Scientist: How can a small helical binder cover a patch of oily side chains while also satisfying the acidic and backbone groups among them? That is the problem at this site on the bacterial restriction endonuclease R.IB.

The target sequence is: MLKKSENIGFQTEVSSKKFALNLGSDQKIFDFVITAGGVTYLIEANFYSTGGSKLNEIARSYIEIAQKISLCSGYKFVWITDGQGWRAAKNKLEEAYKSVKIYNLATLHCFVKELKNV

The starting minibinder, 71 residues long, is: MSSKEDDRIENELVLLLIKFLIFKDDEDVDKELKEYEKLIEKKIEEAEKDKNEEAIKDLEEILNGMYKLMQ

The predicted pose of the binder on its target:
């Protein structure tokens, strides 16, 4: 294990108000936050193993949050999601991939590789 | 009606798996993953008592995803 990975910080249930983020009047509690190499990764994580009526709204909301965070130097929004429920909202998920950093369980190692190399 | 507990279960797994991939030799992370596995197995037992086959399938899918990643 590389010594660099030991400088990765973890926090859970962190309010957006703790950061210099311009989210307007919106408040956001991120599921967890990882700090690595001077970058603060703001993370939402969810699994949708069964279909839900809100999947399109969730994806749209995260596209909007990702756009706002992209304007904030030193911060990155990351969405980690998986589950068969996405079959009902496949097109919206594919749209989100174009503008949001998204990982699933199969690609989670790619996110870890980024954390180790920042 | 809110699935607050379900959200916490999913968030905990993702965080534990990230830690596992970063700190593969870490005994504390392995212990936390074992405790998570026990929690899910207990919830499967509860779902079996309720004959909630959808919950059983969902919880087993979580365990399977965890095992595949940890290979």
């Amino acid at each position: 294990m590389l010594k660099k990975s030991e400088n990765i910080g973890f926090q859970t249930e962190v309010s957006s108000k703790k950061f210099a983020l311009n989210l307007g009047s919106d408040q956001k509690i991120f599921d967890f936050v990882i700090t690595a190499g001077g970058v603060t990764y703001l993370i939402e994580a969810n699994f949708y193993s069964t279909g839900g009526s809100k999947l399109n709204e969730i994806a749209r909301s995260y596209i909007e949050i990702a756009q706002k965070i992209s304007l904030c130097s030193g911060y990155k929004f990351v969405w980690i999601t998986d589950g068969q429920g996405w079959r009902a909202a496949k097109n919206k998920l594919e749209e989100a991939y174009k503008s949001v950093k998204i990982y699933n369980l199969a690609t989670l190692h790619c996110f870890v590789k980024e954390l180790k190399n920042v | 009606m809110s699935s607050k507990e379900d959200d916490r279960i999913e968030n905990e797994l993702v965080l534990l798996l990230i830690k596992f991939l970063i700190f593969k030799d870490d005994e504390d992370v392995d212990k936390e993953l074992k405790e998570y596995e026990k929690l899910i197995e207990k919830k499967i037992e509860e779902a079996e008592k309720d004959k909630n086959e959808e919950a059983i399938k969902d919880l087993e899918e979580i365990l399977n995803g965890m095992y595949k990643l940890m290979q």

Colleague: All the structures and outcomes we discuss are computed predictions, plausible but unverified by measurement. The binder's first helix lays V14, L15, I18, L21 and I22 across a hydrophobic surface that includes target F10, F32, I34, L108 and V112. Its third helix reaches target S49, Q84, L105 and L108. Each variant is built on the best design so far, the incumbent, and compared with it.

Scientist: Does F23L render the binder less effective at binding the target?

Colleague: Yes, it is predicted to be less effective. Binder F23, in the loop after the first helix, rests against target F10. With leucine there is no reliable bound arrangement to inspect, so the cause is unclear. The starting design remains the incumbent.

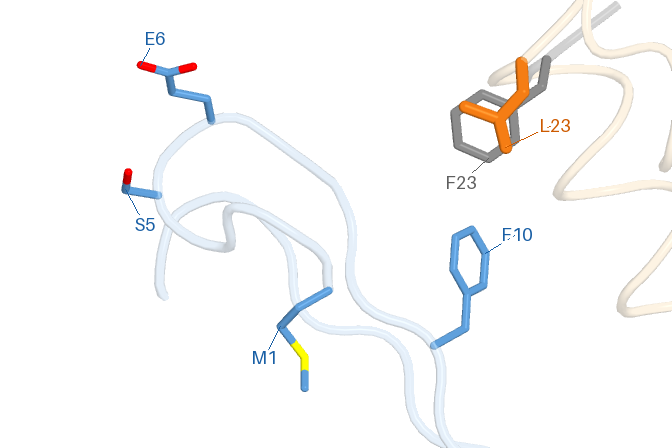
F23L is shown near target S5, E6 and F10, with the old side chain gray, the new one orange and target residues blue. Dashes in these pictures mark polar contacts in a single prediction; the text follows the consensus of the predictions, so the two can differ.

Scientist: Does L17F+L21V+I22L give the target a stronger partner than the incumbent?

Colleague: No, a weaker one is predicted. In the first helix, L17 grazes target L105 and L108, L21 meets target L108 and V112, and I22 meets target I8, F10 and V112. The replacements are all hydrophobic, which suggests that shape matters, but their placement is uncertain and none can be blamed individually.

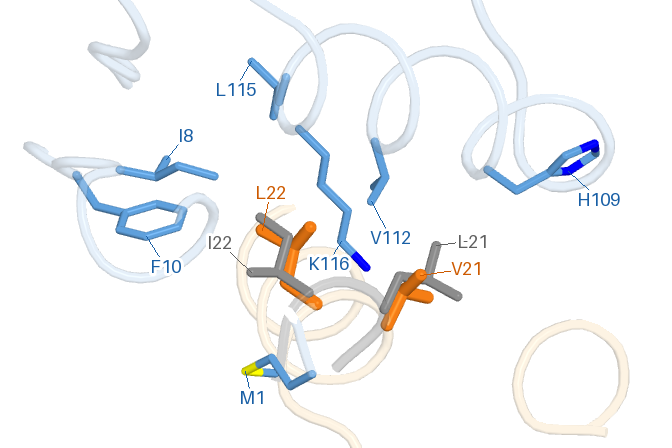
I22L and L21V are overlaid on the earlier design's pose near target I8, F10, H109 and V112.

Scientist: Does L13A+I22F+K24L help or hurt?

Colleague: It hurts predicted binding greatly. Binder L13 only brushes target F47, and loop residue K24 has no lasting contact, whereas I22 sits against the hydrophobic surface. A phenylalanine ring might crowd that spot, but with three substitutions and no dependable pose, that is conjecture.

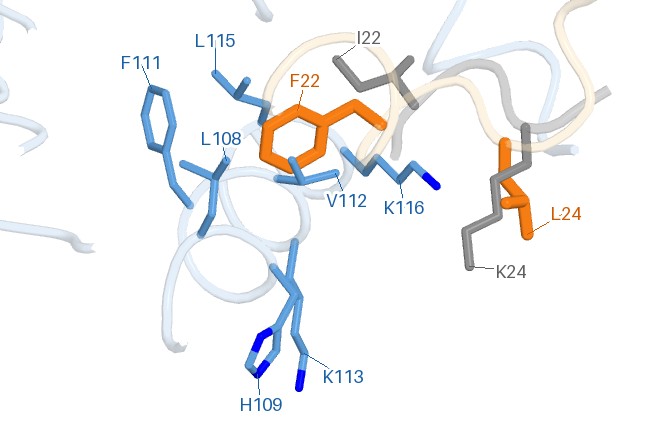
I22F and K24L are overlaid on the earlier design's pose near target V112, L115 and K116.

Scientist: Does I18G make the binder less effective?

Colleague: Yes, far less effective in the prediction. Binder I18, on the first helix, nestles among target F32, I34, L108 and F111. Glycine removes that side chain and also tends to destabilize helices. Either effect could explain why the variant cannot be placed with confidence.

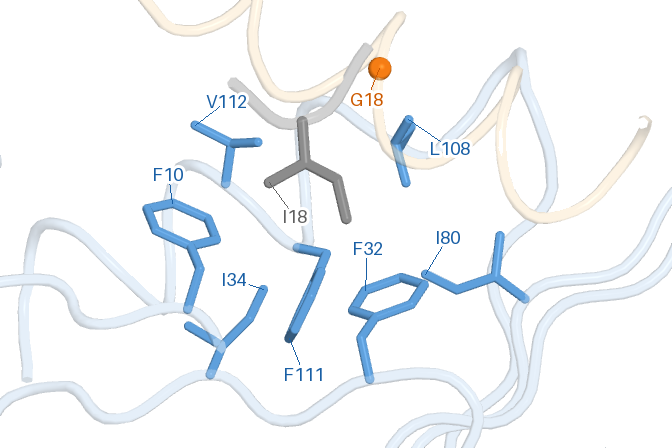
I18G is overlaid on the earlier design's pose among target F32, I34, L108 and F111.

Scientist: Would L21D give the target a stronger partner?

Colleague: No, a weaker one is expected. Binder L21 lies against target L108 and V112, whose side chains offer a carboxylate nothing in exchange for the water it would shed. That is a likely reason, although the aspartate variant has no well-defined binding mode.

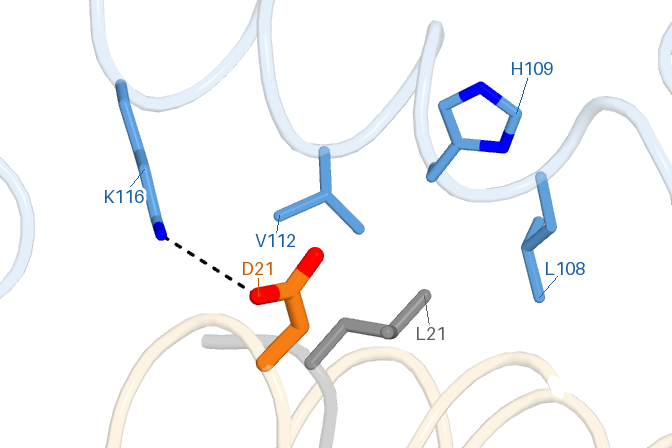
L21D is shown with target L108, H109, V112 and K116.

Scientist: Does N11E+L15R+L21F help or hurt?

Colleague: It hurts badly, as modelled. Binder N11 hydrogen-bonds to target D31, which could repel a glutamate. L15R puts a charge where leucine met target F10 and F32, and L21F adds bulk by target L108 and V112. No trustworthy pose emerges, and these possible costs cannot be separated.

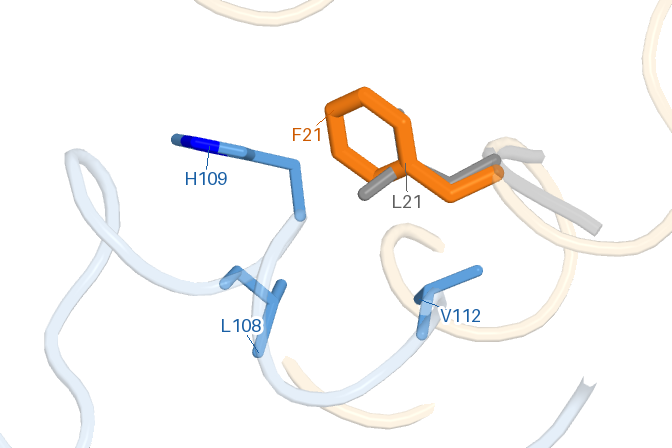
L21F is overlaid on the earlier design's pose beside target L108, H109 and V112.

Scientist: Does F23K render the binder less effective?

Colleague: No, it is predicted to be about equally effective. Lysine gives up the contact with target F10 and finds no steady replacement. The ring therefore seems dispensable, and its loss alone cannot explain the leucine result. The starting design is still the incumbent.

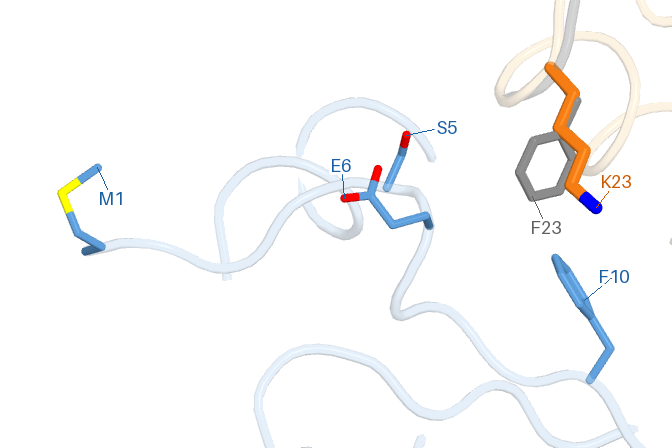
F23K is shown near target S5, E6 and F10.

Scientist: Does D7K give the target a stronger partner than the incumbent?

Colleague: Yes, a stronger partner is predicted. Binder D7, early in the first helix, has no persistent contact. Lysine forms a salt bridge with target D31 and a hydrogen bond to the backbone of target A45. Its reach and positive charge probably suit this polar edge. D7K is carried forward.

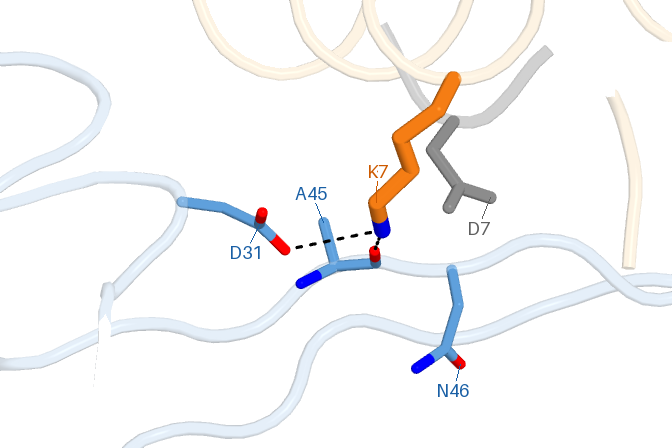
D7K is shown with target D31, A45 and N46.

Scientist: Does E10Y help or hurt?

Colleague: It helps predicted binding greatly. In the incumbent's first helix, E10 simply leans on target F47. Tyrosine contacts target N46, F47, D82 and L105 and hydrogen-bonds to D82. A ring tipped with a hydroxyl appears well matched to a site that mixes nonpolar surface with an acid.

Nearby contacts shift as well. Binder N11 leaves target D31 to hydrogen-bond with the backbone of target A45, and target F47 gains contact with binder D58 while losing binder V14. The incumbent now carries D7K+E10Y.

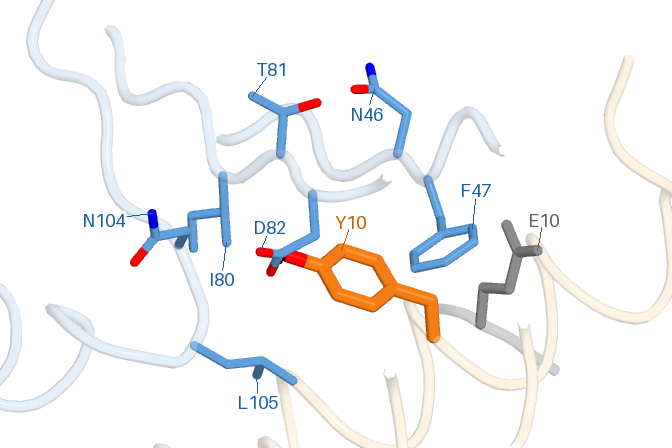
E10Y is shown among target N46, F47, D82 and L105.

Scientist: Does Y10I make the binder less effective?

Colleague: Yes, less effective by prediction. Isoleucine keeps only the contact with target F47 and cannot hydrogen-bond to target D82. Binder N11 returns to target D31, and binder D58 parts from F47. Hydrophobicity alone seems insufficient here, so tyrosine stays.

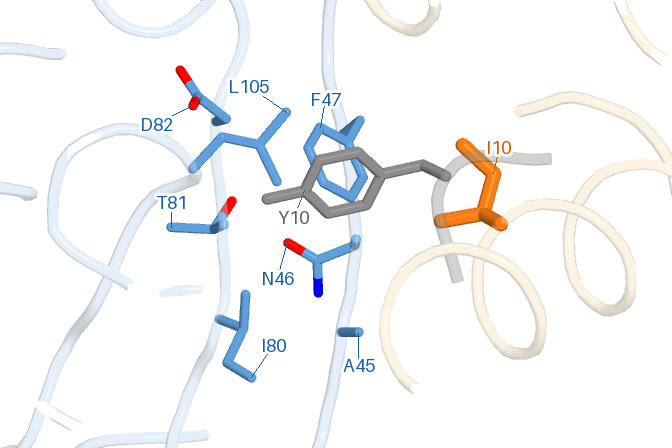
Y10I is shown among target N46, F47, D82 and L105.

Scientist: Would E61L give the target a stronger partner?

Colleague: No, a roughly equivalent one is predicted. Binder E61, on the third helix, touches target F47 and sits near the like charge of target D82. Leucine removes that pairing and rests against D82 instead of F47. Relief from repulsion may be offset by covering an acid with a nonpolar group. The incumbent stands.

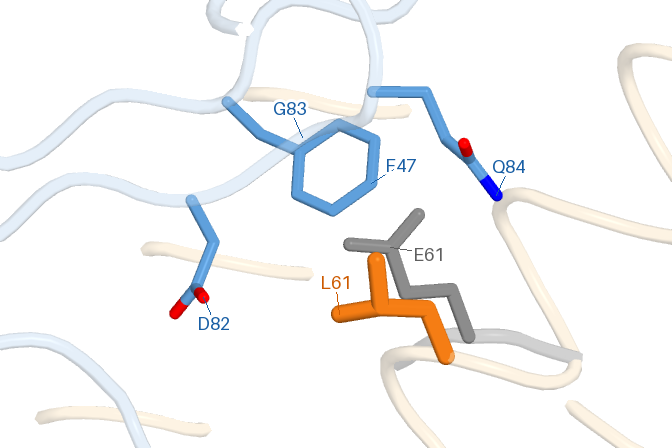
E61L is shown with target F47, D82, G83 and Q84.

Scientist: Does F23K+D30K+E61W help or hurt?

Colleague: It helps, according to the prediction. Binder W61 lies against target D82 and A106 and hydrogen-bonds to D82, replacing a like charge with an indole donor. Neither K23 in the loop nor K30 in the second helix holds a steady target contact. Binder E54 and K57 pick up target Q84, while binder L21 loses target H109 and binder L69 loses target L105.

Tryptophan offers the most visible explanation, but no variant isolates it, so the credit belongs to the set. All three substitutions join the incumbent.

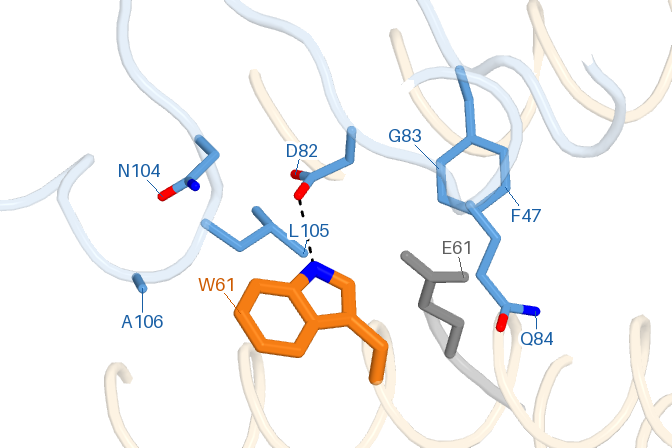
E61W is shown with target F47, D82, G83, Q84 and A106.

Scientist: Does I22V render the binder less effective?

Colleague: No, it is expected to be about as effective. At the end of the first helix, isoleucine touches target I8 and F10, while valine touches target S5 and I8. Binder I18 takes up contact with F10, which may compensate. The incumbent keeps isoleucine.

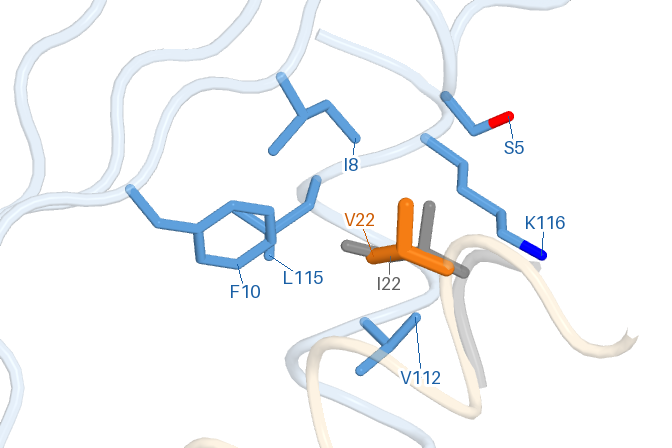
I22V is shown near target S5, I8 and F10.

Scientist: Does G65W give the target a stronger partner than the incumbent?

Colleague: No, a comparable one, as computed. Binder G65, in the third helix, scarcely reaches target L105, whereas tryptophan covers target L105 and A106. Binder Y10 gains target A45 and binder N11 hydrogen-bonds to target D31, but binder L69 loses target L108. The gains and the loss may cancel, and glycine stays.

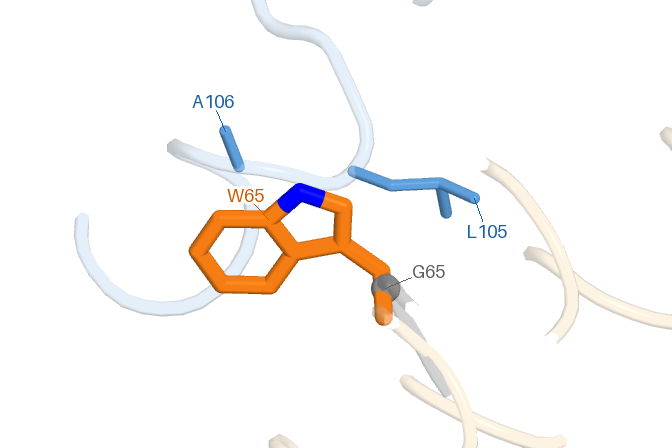
G65W is shown beside target L105 and A106.

Scientist: Does D6L help or hurt?

Colleague: It helps predicted binding. Binder D6, near the beginning of the first helix, has no stable partner, while leucine settles against target F47. Covering more of that aromatic ring is a plausible source of the gain. Binder Y10, L21 and I22 also add contacts with target A45, L108 and S5, respectively, although binder E54 and K57 let go of target Q84. D6L joins the incumbent.

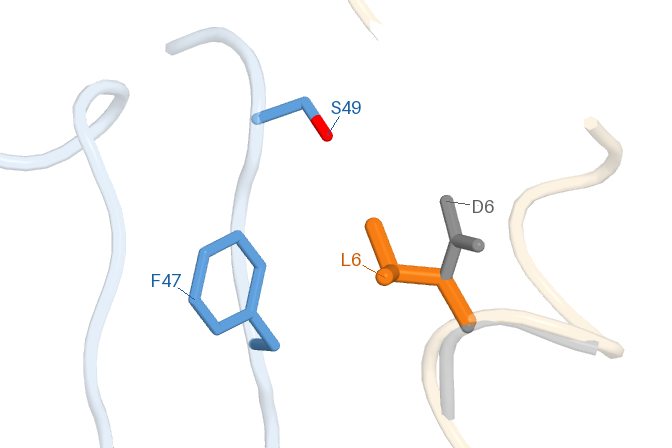
D6L is shown with target F47 and S49.

Scientist: Does D58I make the binder less effective?

Colleague: Yes, it is modelled as less effective. Binder D58, in the third helix, touches target F47 and S49 and hydrogen-bonds to S49. Isoleucine touches both but cannot make that bond. Binder W61 also loses its hydrogen bond to target D82 and its contact with target G83, and binder Y10 loses target T81. The aspartate may help position this whole region, and it is retained.

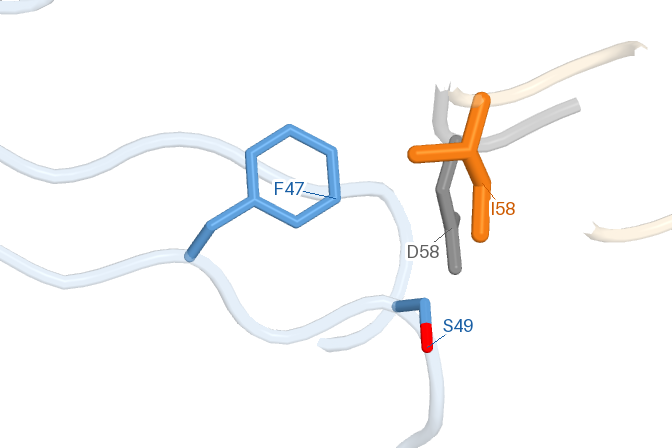
D58I is shown with target F47 and S49.

Scientist: Would E54L give the target a stronger partner?

Colleague: No, the prediction is for an essentially equivalent one. Glutamate and leucine both rest against target S49 from this third-helix position. A small polar neighbor probably offers leucine little to bury, and the incumbent is unchanged.

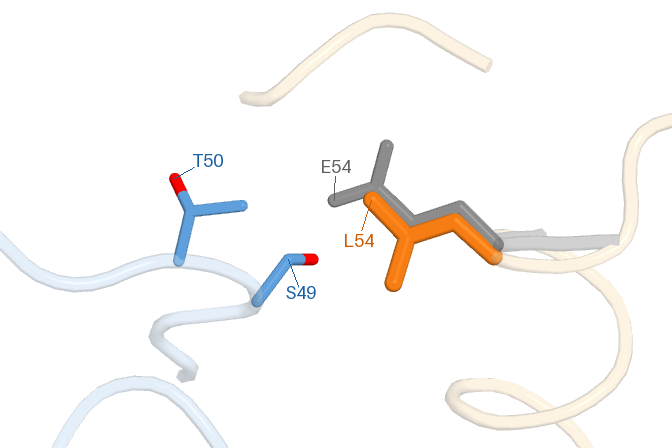
E54L is shown beside target S49 and T50.

Scientist: Which design comes out best overall?

Colleague: The one carrying D6L+D7K+E10Y+F23K+D30K+E61W. It is predicted to bind far better than the starting design, with a confidently modelled interface.

Its sequence is: MSSKELKRIYNELVLLLIKFLIKKDDEDVKKELKEYEKLIEKKIEEAEKDKNEEAIKDLEWILNGMYKLMQ

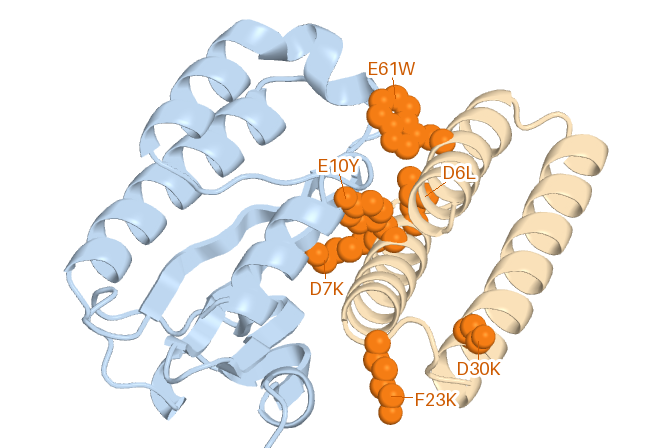
The whole final complex is shown with the target pale blue, the binder pale orange and the side chains that differ from the start as orange spheres.

Scientist: What does this target want from a binder?

Colleague: The predictions favor a hydrophobic face on the first helix, with binder V14, L15, I18, L21 and I22 covering the surface around target F10, F32, L108 and V112. They disfavor removing the side chain at binder position 18 or putting an acid at 21. Position 22 accepts isoleucine or valine, but the combined substitutions that reshape this face all fare worse.

Beside that face, they favor matching each target group with suitable chemistry. That means leucine at binder position 6 against target F47, lysine at 7 for target D31 and the A45 backbone, tyrosine at 10 for target F47 and D82, and aspartate at 58 for target S49. Tryptophan at 61 supplies another donor to target D82, though its support comes only from a combined substitution.

Extra hydrophobic bulk is not enough by itself, since leucine at binder position 54 or 61 and tryptophan at 65 bring no clear predicted gain. Loop position 23 tolerates lysine but not leucine, for reasons the contacts leave open. At positions 10 and 58, the predictions favor keeping the hydrogen-bonding side chains and avoiding isoleucine, which touches the target but leaves its polar groups without those partners.